# Designing an antibody Fv against the N-terminal domain of *Caenorhabditis elegans* probable glutathione S-transferase 6

Target, whose residues carry no prefix: VHYKLVYFPLRARAEIARQIFAYAGQDYSEENLSFEQWPARKNNTPFGQLPILEVDGKPLGQSYAIARYLAREFGIAG

Starting Fv, numbered sequentially along its heavy (H:) and light (L:) chains: VH: EVKLEESGGGLVQPGGSMKLSCAASGFDFKGEDADWVRQSPEKGLEWVAEIETEGEGYAIHYAESVKGRFTVSRDDSKSSVYLQMNSLRAEDTGIYYCSGFLFLYWGQGTLVTVSA VL: QVVLTQSPGIMSASPGEKVTITCSASSSVGDLYWFQQKPGTSPKLWIYSASILVSGVPARFRGSGSGTSYSLTISRMEAEDAATYYCQQYKIGSSTFGGGTKLEIK

Modelled complex:
């Protein structure tokens, strides 16, 4: 499974997903958008918001849904 | 054109109440967290409160100095955020700004003066 | 709570001089921002993610640092750069600002 996290180059709402990937030892890629780049990408996201997680190219939105999905996939309680 | 416009400031006695409003236009307000930040000569810039998006459950956070006295809320249908301030103290005096999109956008501020 | 200490509190620089303003944190920060503010106006986000210039900010500005030590540098001071600069650390639901550095032109 190929994971790609899309966010700004900020910790903020994406940091929990990064921590889950690091805890699980799971490889993933990132695409970081500048604030200037975001308007052009906004309509191609599930909820018009970042972060998104692409799982084999399929986008998943909202930061806590991403965290819950990853915790379940990697067998992390909570 | 992105615009944030605060209103509702003015003079109020200690112990009084006041409600500030901030109206947003020119960006997707409902997709962004909204913050209140205040400024005074004595304390400089001080973060006050944040309300998160609907997708984050409208989670609310306050600075310790205002917790229990201030209430932040938002109405996404009006692209607006509000700050209800109760039990006001002299140290709450300052210019109150609303801010959005990870502090990229700021309004002009509205002055709140708490004085006997 | 993360305390940000800016240094110096006030400084002057002649046109063409290099300016460095520092921001030290009492503990690890979330995201580190810099703001420029001129009298009678609201703060303007100037630098985000410690080092990324907001669109329209002159290239003479640079942000750097990590951990608990950050700086804003102007390679060559210009009169329009006279302003107060604030650092901010931001974590979801929590933020603190530095006390500001007033930068004056000689």
């Amino acid at each position: 499974v190929h994971y790609k996290l899309v966010y700004f180059p900020l910790r903020a709402r994406a940091e929990i997903a990064r921590q889950i990937f690091a805890y699980a030892g799971q490889d993933y890629s990132e695409e970081n958008l500048s604030f200037e780049q975001w308007p052009a990408r906004k309509n191609n996201t599930p909820f018009g918001q970042l972060p998104i997680l692409e799982v084999d190219g399929k986008p998943l939105g909202q930061s806590y849904a991403i965290a819950r999905y990853l915790a379940r996939e990697f067998g992390i309680a909570g | 054109e992105v615009k944030l416009e605060e209103s509702g400031g003015g003079l109020v006695q200690p112990g009084g109440s006041m409600k500030l409003s901030c109206a947003a236009s020119g960006f997707d307000f409902k997709g962004e967290d909204a913050d209140w930040v205040r400024q005074s000569p004595e304390k400089g810039l001080e973060w006050v409160a944040e309300i998160e998006t609907e997708g984050e459950g409208y989670a609310i956070h306050y600075a310790e100095s205002v917790k229990g006295r201030f209430t932040v809320s938002r109405d996404d249908s009006k692209s607006s955020v509000y700050l209800q301030m109760n039990s006001l103290r002299a140290e709450d005096t300052g210019i109150y700004y609303c801010s959005g999109f990870l502090f990229l956008y700021w309004g002009q501020g509205t002055l709140v003066t708490v004085s006997a | 709570q993360v305390v940000l200490t800016q240094s110096p509190g006030i400084m002057s620089a002649s046109p063409g001089e290099k300016v460095t303003i520092t921001c030290s944190a009492s503990s690890s920060v979330g995201d580190l921002y810099w703001f420029q503010q001129k009298p009678g106006t609201s703060p303007k986000l100037w630098i985000y993610s410690a080092s990324i210039l907001v669109s329209g900010v002159p290239a003479r500005f640079r942000g750097s640092g990590s951990g608990t030590s950050y700086s804003l540098t102007i390679s060559r001071m210009e009169a329009e750069d006279a302003a107060t600069y604030y650092c901010q650390q931001y974590k979801i639901g929590s933020s603190t600002f530095g006390g500001g550095t007033k930068l004056e032109i000689k």

All structures and binding effects here are computed predictions, not measurements.

## Step 1: H:G55->L/H:L104->Y

Is this variant predicted to bind more strongly or more weakly than the reference, the best design so far (here the starting Fv)?

More strongly, so it becomes the reference. In CDR-H2, H:G55 only grazes Q62, whereas leucine lies against F47, Q49 and Q62. In CDR-H3, H:Y104 keeps the leucine's packing on F35 and adds a hydrogen bond to E36. Other contacts shift too, with H:E56 trading its hydrogen bonding from S63 to Q62. Both mutations plausibly help, but this step cannot divide the credit.

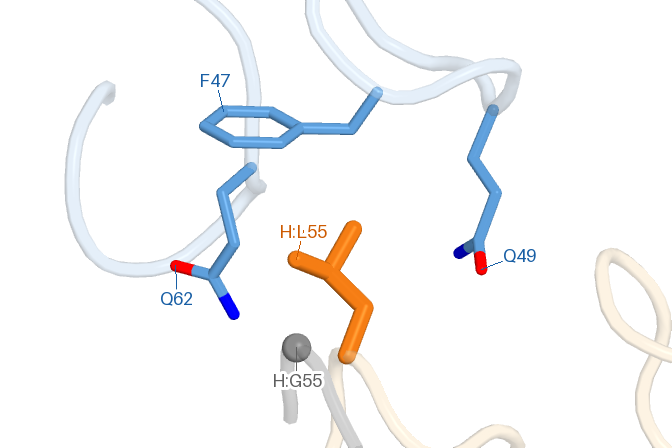
H:G55->L beside F47, Q49 and Q62, with the old side chain in gray, the new one in orange and target residues in blue. The close-ups each come from a single predicted structure, whose polar contacts are dashed; the text follows the consensus of the predictions, so the two can differ.

## Step 2: L:S55->N

Do the predictions support taking L:S55->N into affinity maturation?

It is optional, as modelled binding is about the same, and the reference keeps serine. Both small polar side chains rest against E36 from CDR-L2, and the amide finds no new partner.

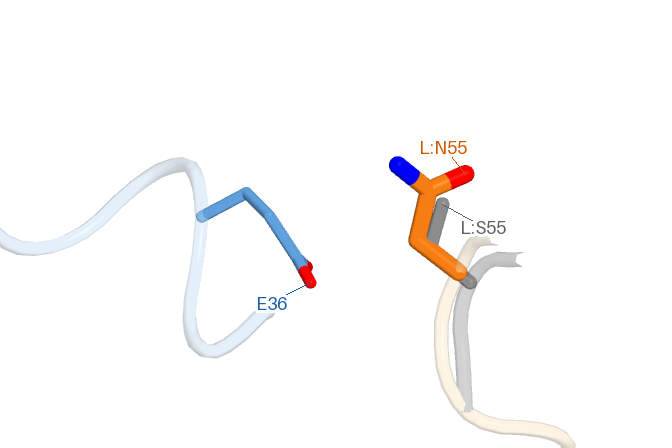
L:S55->N beside E36.

## Step 3: H:G31->D

For predicted binding, is H:G31->D a gain, a loss or neutral?

A gain, and it joins the reference. Glycine in CDR-H1 hardly reaches K42 or Q49. Aspartate forms a salt bridge with K42, and both packs against and hydrogen-bonds to Q49. A short acid suits a lysine next to a polar amide, which probably outweighs the loss of a hydrogen bond from H:E32 to W38.

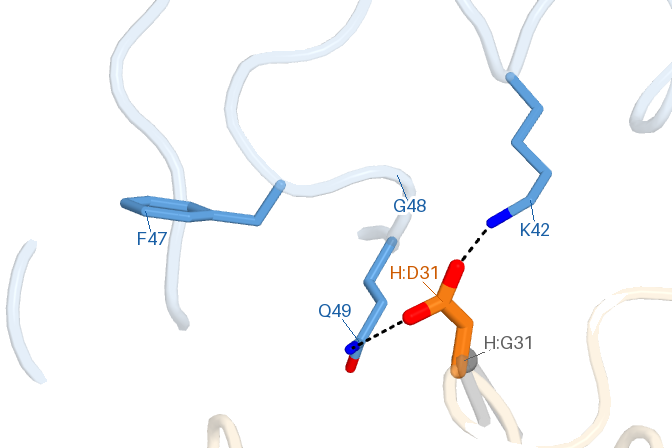
H:G31->D near K42, F47, G48 and Q49.

## Step 4: H:L55->A

Is the H:L55->A variant expected to be a stronger or weaker binder than the reference?

Weaker, so leucine stays. Alanine still touches Q62 but is too short for F47 and Q49. H:T53 also loses its hold on Q49, and H:E56 its hydrogen bond to Q62. Leucine seems both to cover this patch and to help seat the surrounding loop.

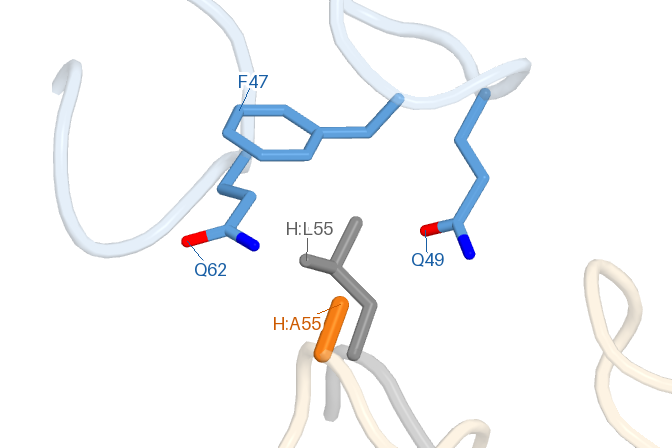
H:L55->A facing F47, Q49 and Q62.

## Step 5: H:T53->L

Going by the modelling, should H:T53->L be carried forward?

No; it seems to undermine binding. H:T53 in CDR-H2 packs against Q49 and hydrogen-bonds to it. Leucine has no hydroxyl and, despite its size, only brushes R13 and Q49. H:D28 also lets go of K42, and new hydrogen bonds from H:L55 to Q62 and H:E56 to S63 apparently do not compensate.

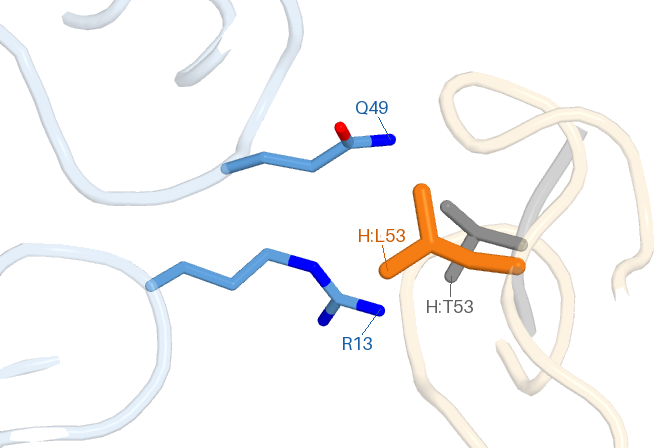
H:T53->L near R13 and Q49.

## Step 6: L:I52->W/L:S55->A

Does this pair count as a gain, a loss or neutral in computed binding?

Neutral, and neither mutation is kept. In CDR-L2, tryptophan retains the isoleucine's contact with P9 and extends to S34. L:A55 still rests on E36 and adds a hydrogen bond through its own backbone. L:S49 picks up packing on P9, but L:Y48 leaves L10. These changes may cancel, or may each matter little.

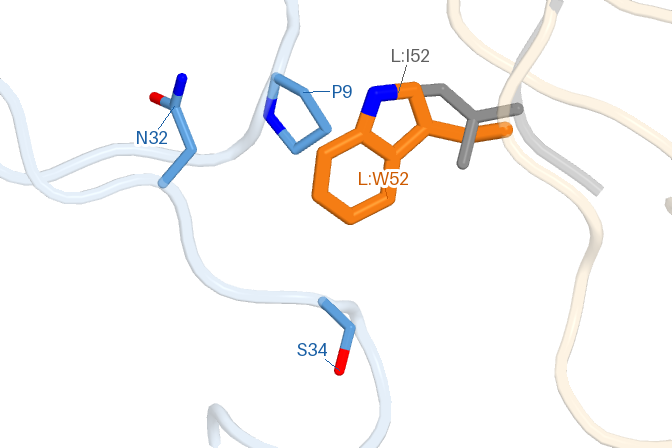
L:I52->W near P9, N32 and S34.

## Step 7: H:L55->R

Does H:L55->R make a stronger or weaker predicted binder than the reference?

Weaker, and it is set aside. Arginine reaches F47 and Q49, but a backbone hydrogen bond replaces the packing on Q62, and H:T53 stops packing against Q49. The new charge finds no salt bridge, so a compact nonpolar side chain probably suits this uncharged patch better.

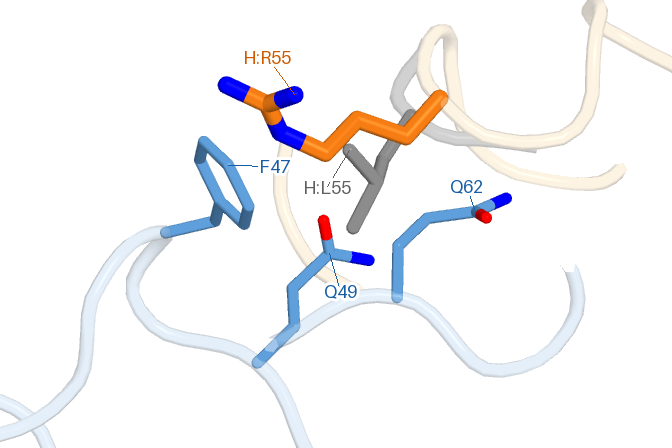
H:L55->R against F47, Q49 and Q62.

## Step 8: H:E56->Y

Should H:E56->Y go into affinity maturation, judging by the predictions?

Yes; it seems to boost binding and enters the reference. Glutamate in CDR-H2 packs on R13, forms a salt bridge with it and hydrogen-bonds to Q62. Tyrosine gives up those polar links but spreads across R13, Q62, S63 and Y64, with a hydrogen bond to the S63 backbone. The H:L55 backbone also bonds to Q62. Broad coverage appears to be worth more than the charge, perhaps because H:D33 and H:E52 already pair with R13.

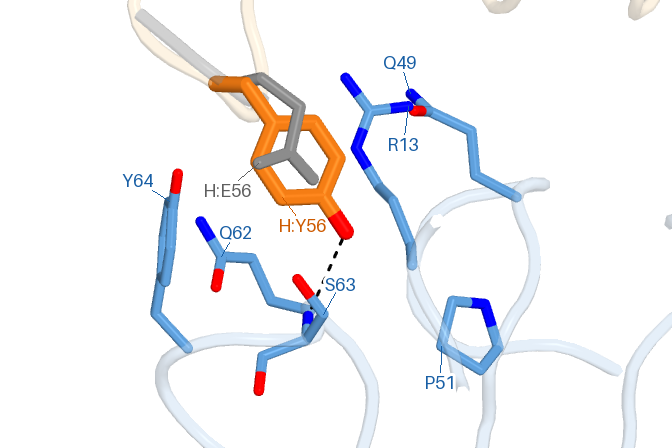
H:E56->Y among R13, Q49, P51, Q62, S63 and Y64.

## Step 9: H:Y56->V

How would you label H:Y56->V for predicted binding: gain, loss or neutral?

A large loss, so tyrosine stays. Valine touches R13 and Y64 but loses Q62 and S63, including the hydrogen bond. A small nonpolar side chain seems to offer neither the reach nor the polar group this site can use.

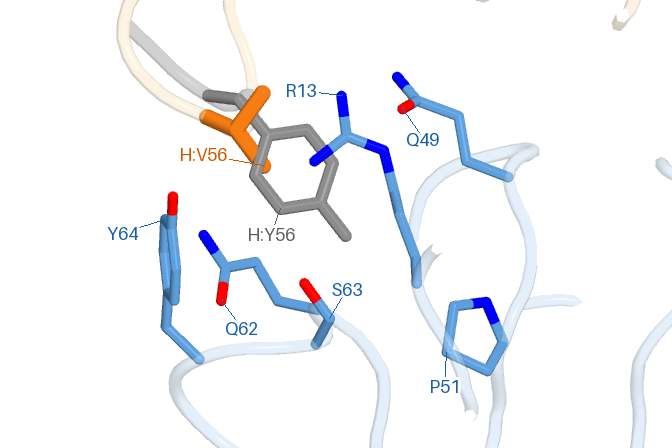
H:Y56->V near R13, Q49, P51, Q62, S63 and Y64.

## Step 10: H:D31->Q/L:D31->W

Is this double variant modelled as a stronger or weaker binder than the reference?

Far weaker, and both aspartates stay. H:Q31 hydrogen-bonds to K42 and the F47 backbone and packs on G48 and Q49, but cannot form the salt bridge. H:D28 loses its own bridge to K42 as well. In CDR-L1, tryptophan keeps the contact with L10 and R11 but drops the aspartate's hydrogen bonds to the R11 and A12 backbone. Each mutation removes a plausible anchor, so neither can be singled out.

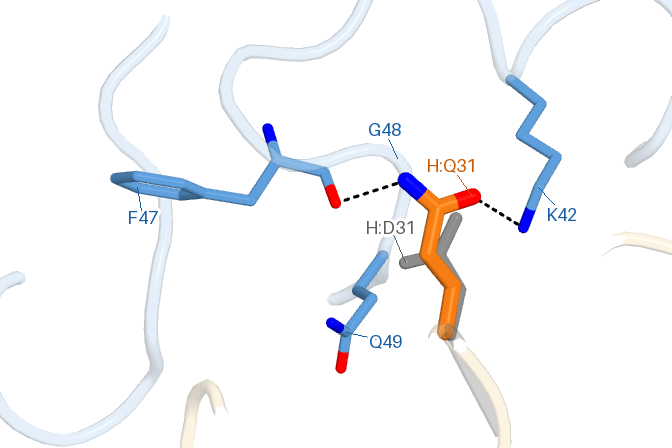
H:D31->Q beside K42, F47, G48 and Q49.

## Step 11: H:Y56->H

Do the predictions argue for adopting H:Y56->H?

No; binding is expected to weaken, and the reference stands. Histidine hydrogen-bonds to R13 and S63 and packs on R13 and Y64, but lacks tyrosine's packing on Q62 and S63. Its polar bonds may explain why it costs less than valine, while its smaller ring covers less than tyrosine's.

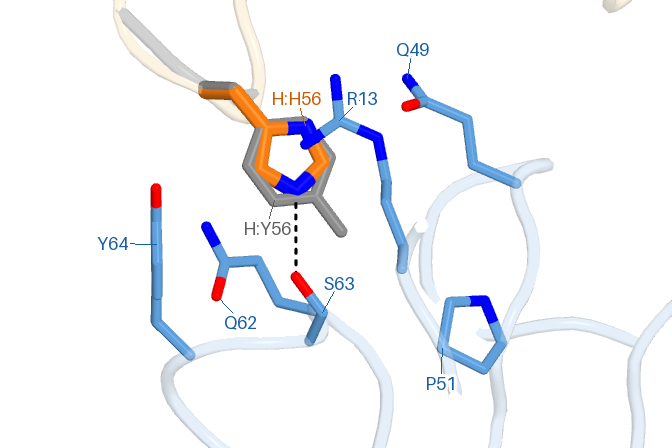
H:Y56->H among R13, Q49, P51, Q62, S63 and Y64.

## Step 12: H:L55->A/H:Y56->D

Is this pair a predicted gain, a loss or neutral?

A large loss, and neither mutation is kept. Alanine retains only packing on Q62, while aspartate exchanges all of tyrosine's contacts for a salt bridge with R13. H:T53 also stops packing on Q49. Shortening these neighbors together uncovers much of the surface from F47 to Y64, the likely cause of the drop.

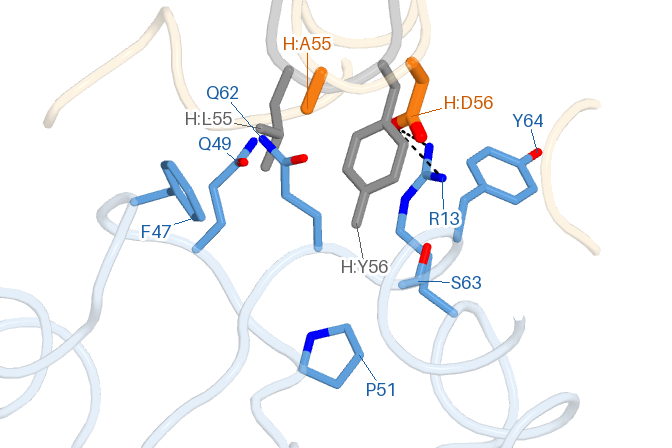
H:L55->A/H:Y56->D near R13, F47, Q49, P51, Q62, S63 and Y64.

## Step 13: H:Y56->D

On its own, does H:Y56->D give a stronger or weaker predicted binder than the reference?

Weaker, so it is not adopted. Aspartate packs on R13, forms a salt bridge with it and hydrogen-bonds to Q62, much as glutamate did, but misses S63 and Y64. The drop is smaller than in step 12, suggesting that both mutations contributed there.

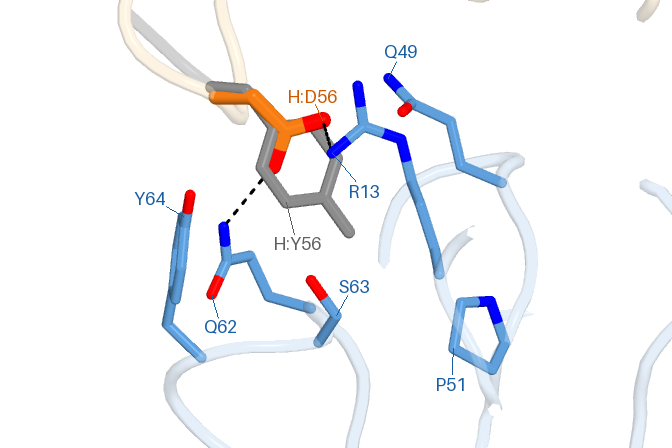
H:Y56->D beside R13, Q49, P51, Q62, S63 and Y64.

## Step 14: H:F101->D/L:S49->R

On the computed evidence, should this pair go into affinity maturation?

No; it seems to undermine binding severely. H:F101 in CDR-H3 nestles against F8, F35 and W38, whereas aspartate touches only F35 and brings a charge to an aromatic surface. In CDR-L2, L:S49 hydrogen-bonds to the P9 backbone. Arginine instead packs on L10 and places its positive charge near R11 and R18. Both changes look unfavorable, though their shares are unknown.

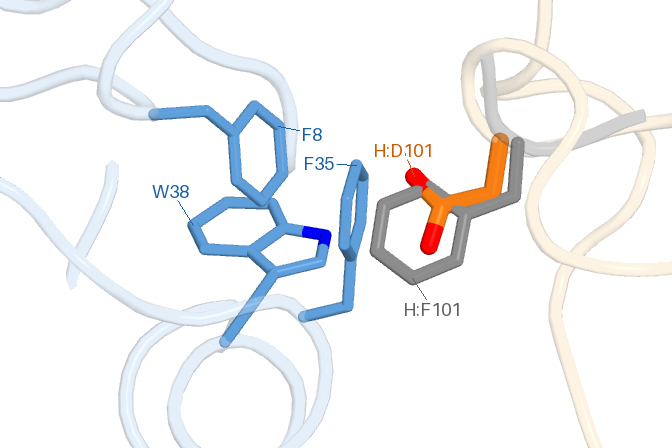
H:F101->D facing F8, F35 and W38.

## Step 15: H:L55->H

In modelled binding, is H:L55->H a gain, a loss or neutral?

A loss, so leucine remains. Histidine keeps the F47 contact and the backbone hydrogen bond to Q62 but no longer packs on Q49 or Q62. Like alanine and arginine, it covers only part of leucine's footprint, which may be why they all fall short.

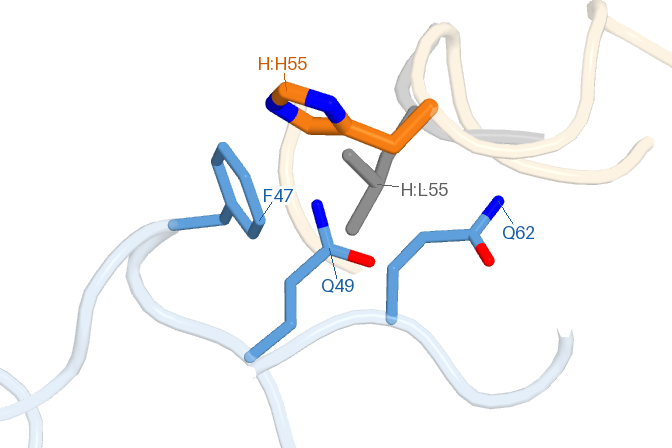
H:L55->H near F47, Q49 and Q62.

## Step 16: H:D28->Q

Is the H:D28->Q variant predicted to bind more strongly or more weakly than the reference?

Neither; it is about on par, and the reference is unchanged. Glutamine in CDR-H1 still lies against K42 but forms no salt bridge. That bridge appears dispensable, perhaps because H:D31 already pairs with the lysine.

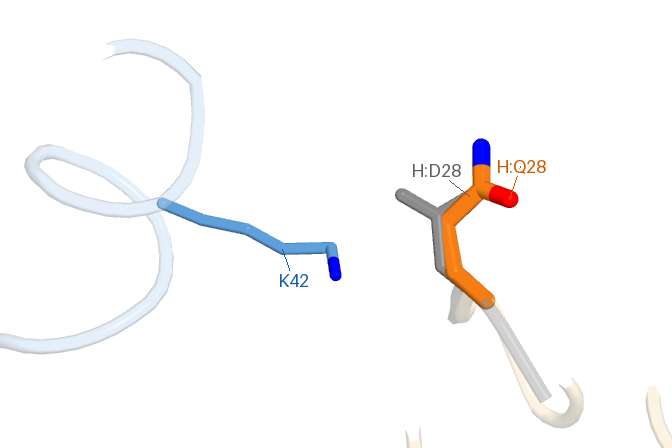
H:D28->Q beside K42.

## Step 17: H:D33->Y

Do the predictions favor carrying H:D33->Y forward?

No; it seems to weaken binding. H:D33 in CDR-H1 forms a salt bridge with R13, which tyrosine replaces with packing and a hydrogen bond. Unlike H:Y56, this ring reaches no other target residue, so it probably earns too little to repay the lost charge.

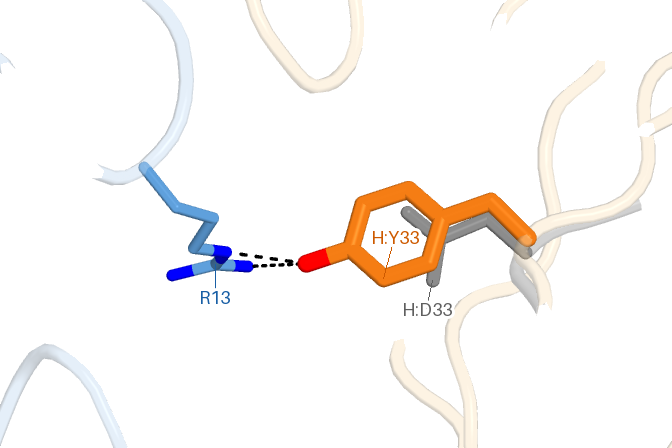
H:D33->Y beside R13.

## The best design and what the target wants

The best design is the reference from step 8, carrying H:G31->D/H:G55->L/H:E56->Y/H:L104->Y. It is predicted to bind far better than the starting Fv, with a confidently modelled interface.

Its sequence: VH: EVKLEESGGGLVQPGGSMKLSCAASGFDFKDEDADWVRQSPEKGLEWVAEIETELYGYAIHYAESVKGRFTVSRDDSKSSVYLQMNSLRAEDTGIYYCSGFLFYYWGQGTLVTVSA VL: QVVLTQSPGIMSASPGEKVTITCSASSSVGDLYWFQQKPGTSPKLWIYSASILVSGVPARFRGSGSGTSYSLTISRMEAEDAATYYCQQYKIGSSTFGGGTKLEIK

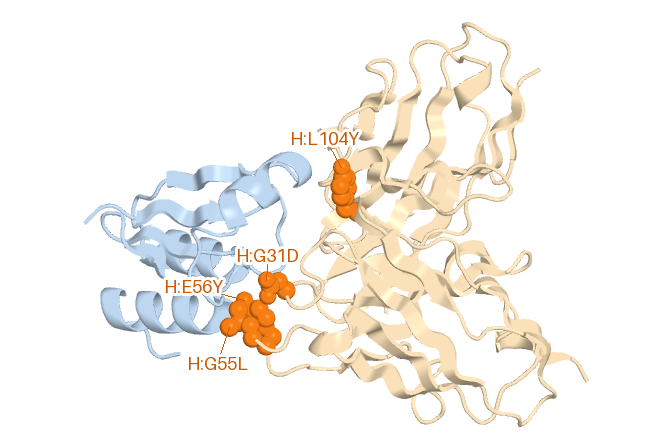
The whole final complex, with the target in pale blue, the binder in pale orange and the side chains that differ from the start as orange spheres.

The predictions favor close coverage by CDR-H2: leucine at H:55 across F47, Q49 and Q62, tyrosine at H:56 across R13 and Q62 to Y64, and threonine at H:53 hydrogen-bonding to Q49. They also favor short acids facing the target's positive charges, H:D31 at K42 and H:D33 at R13, where H:E52 forms a salt bridge too.

In the model, H:F101, H:L102 and H:Y104 cover the aromatic surface around F35, while L:D31 and L:S49 hydrogen-bond to the backbone between P9 and A12. These look worth preserving, although none was changed alone. H:28, L:52 and L:55 appear tolerant of the substitutions tried.

The predictions argue against shrinking H:55 or H:56, putting a charged or polar side chain at H:55, and replacing H:T53 or H:D33 with a bulkier residue. With less certainty, they also discourage an acid against the aromatic patch and a positive charge near R11 and R18.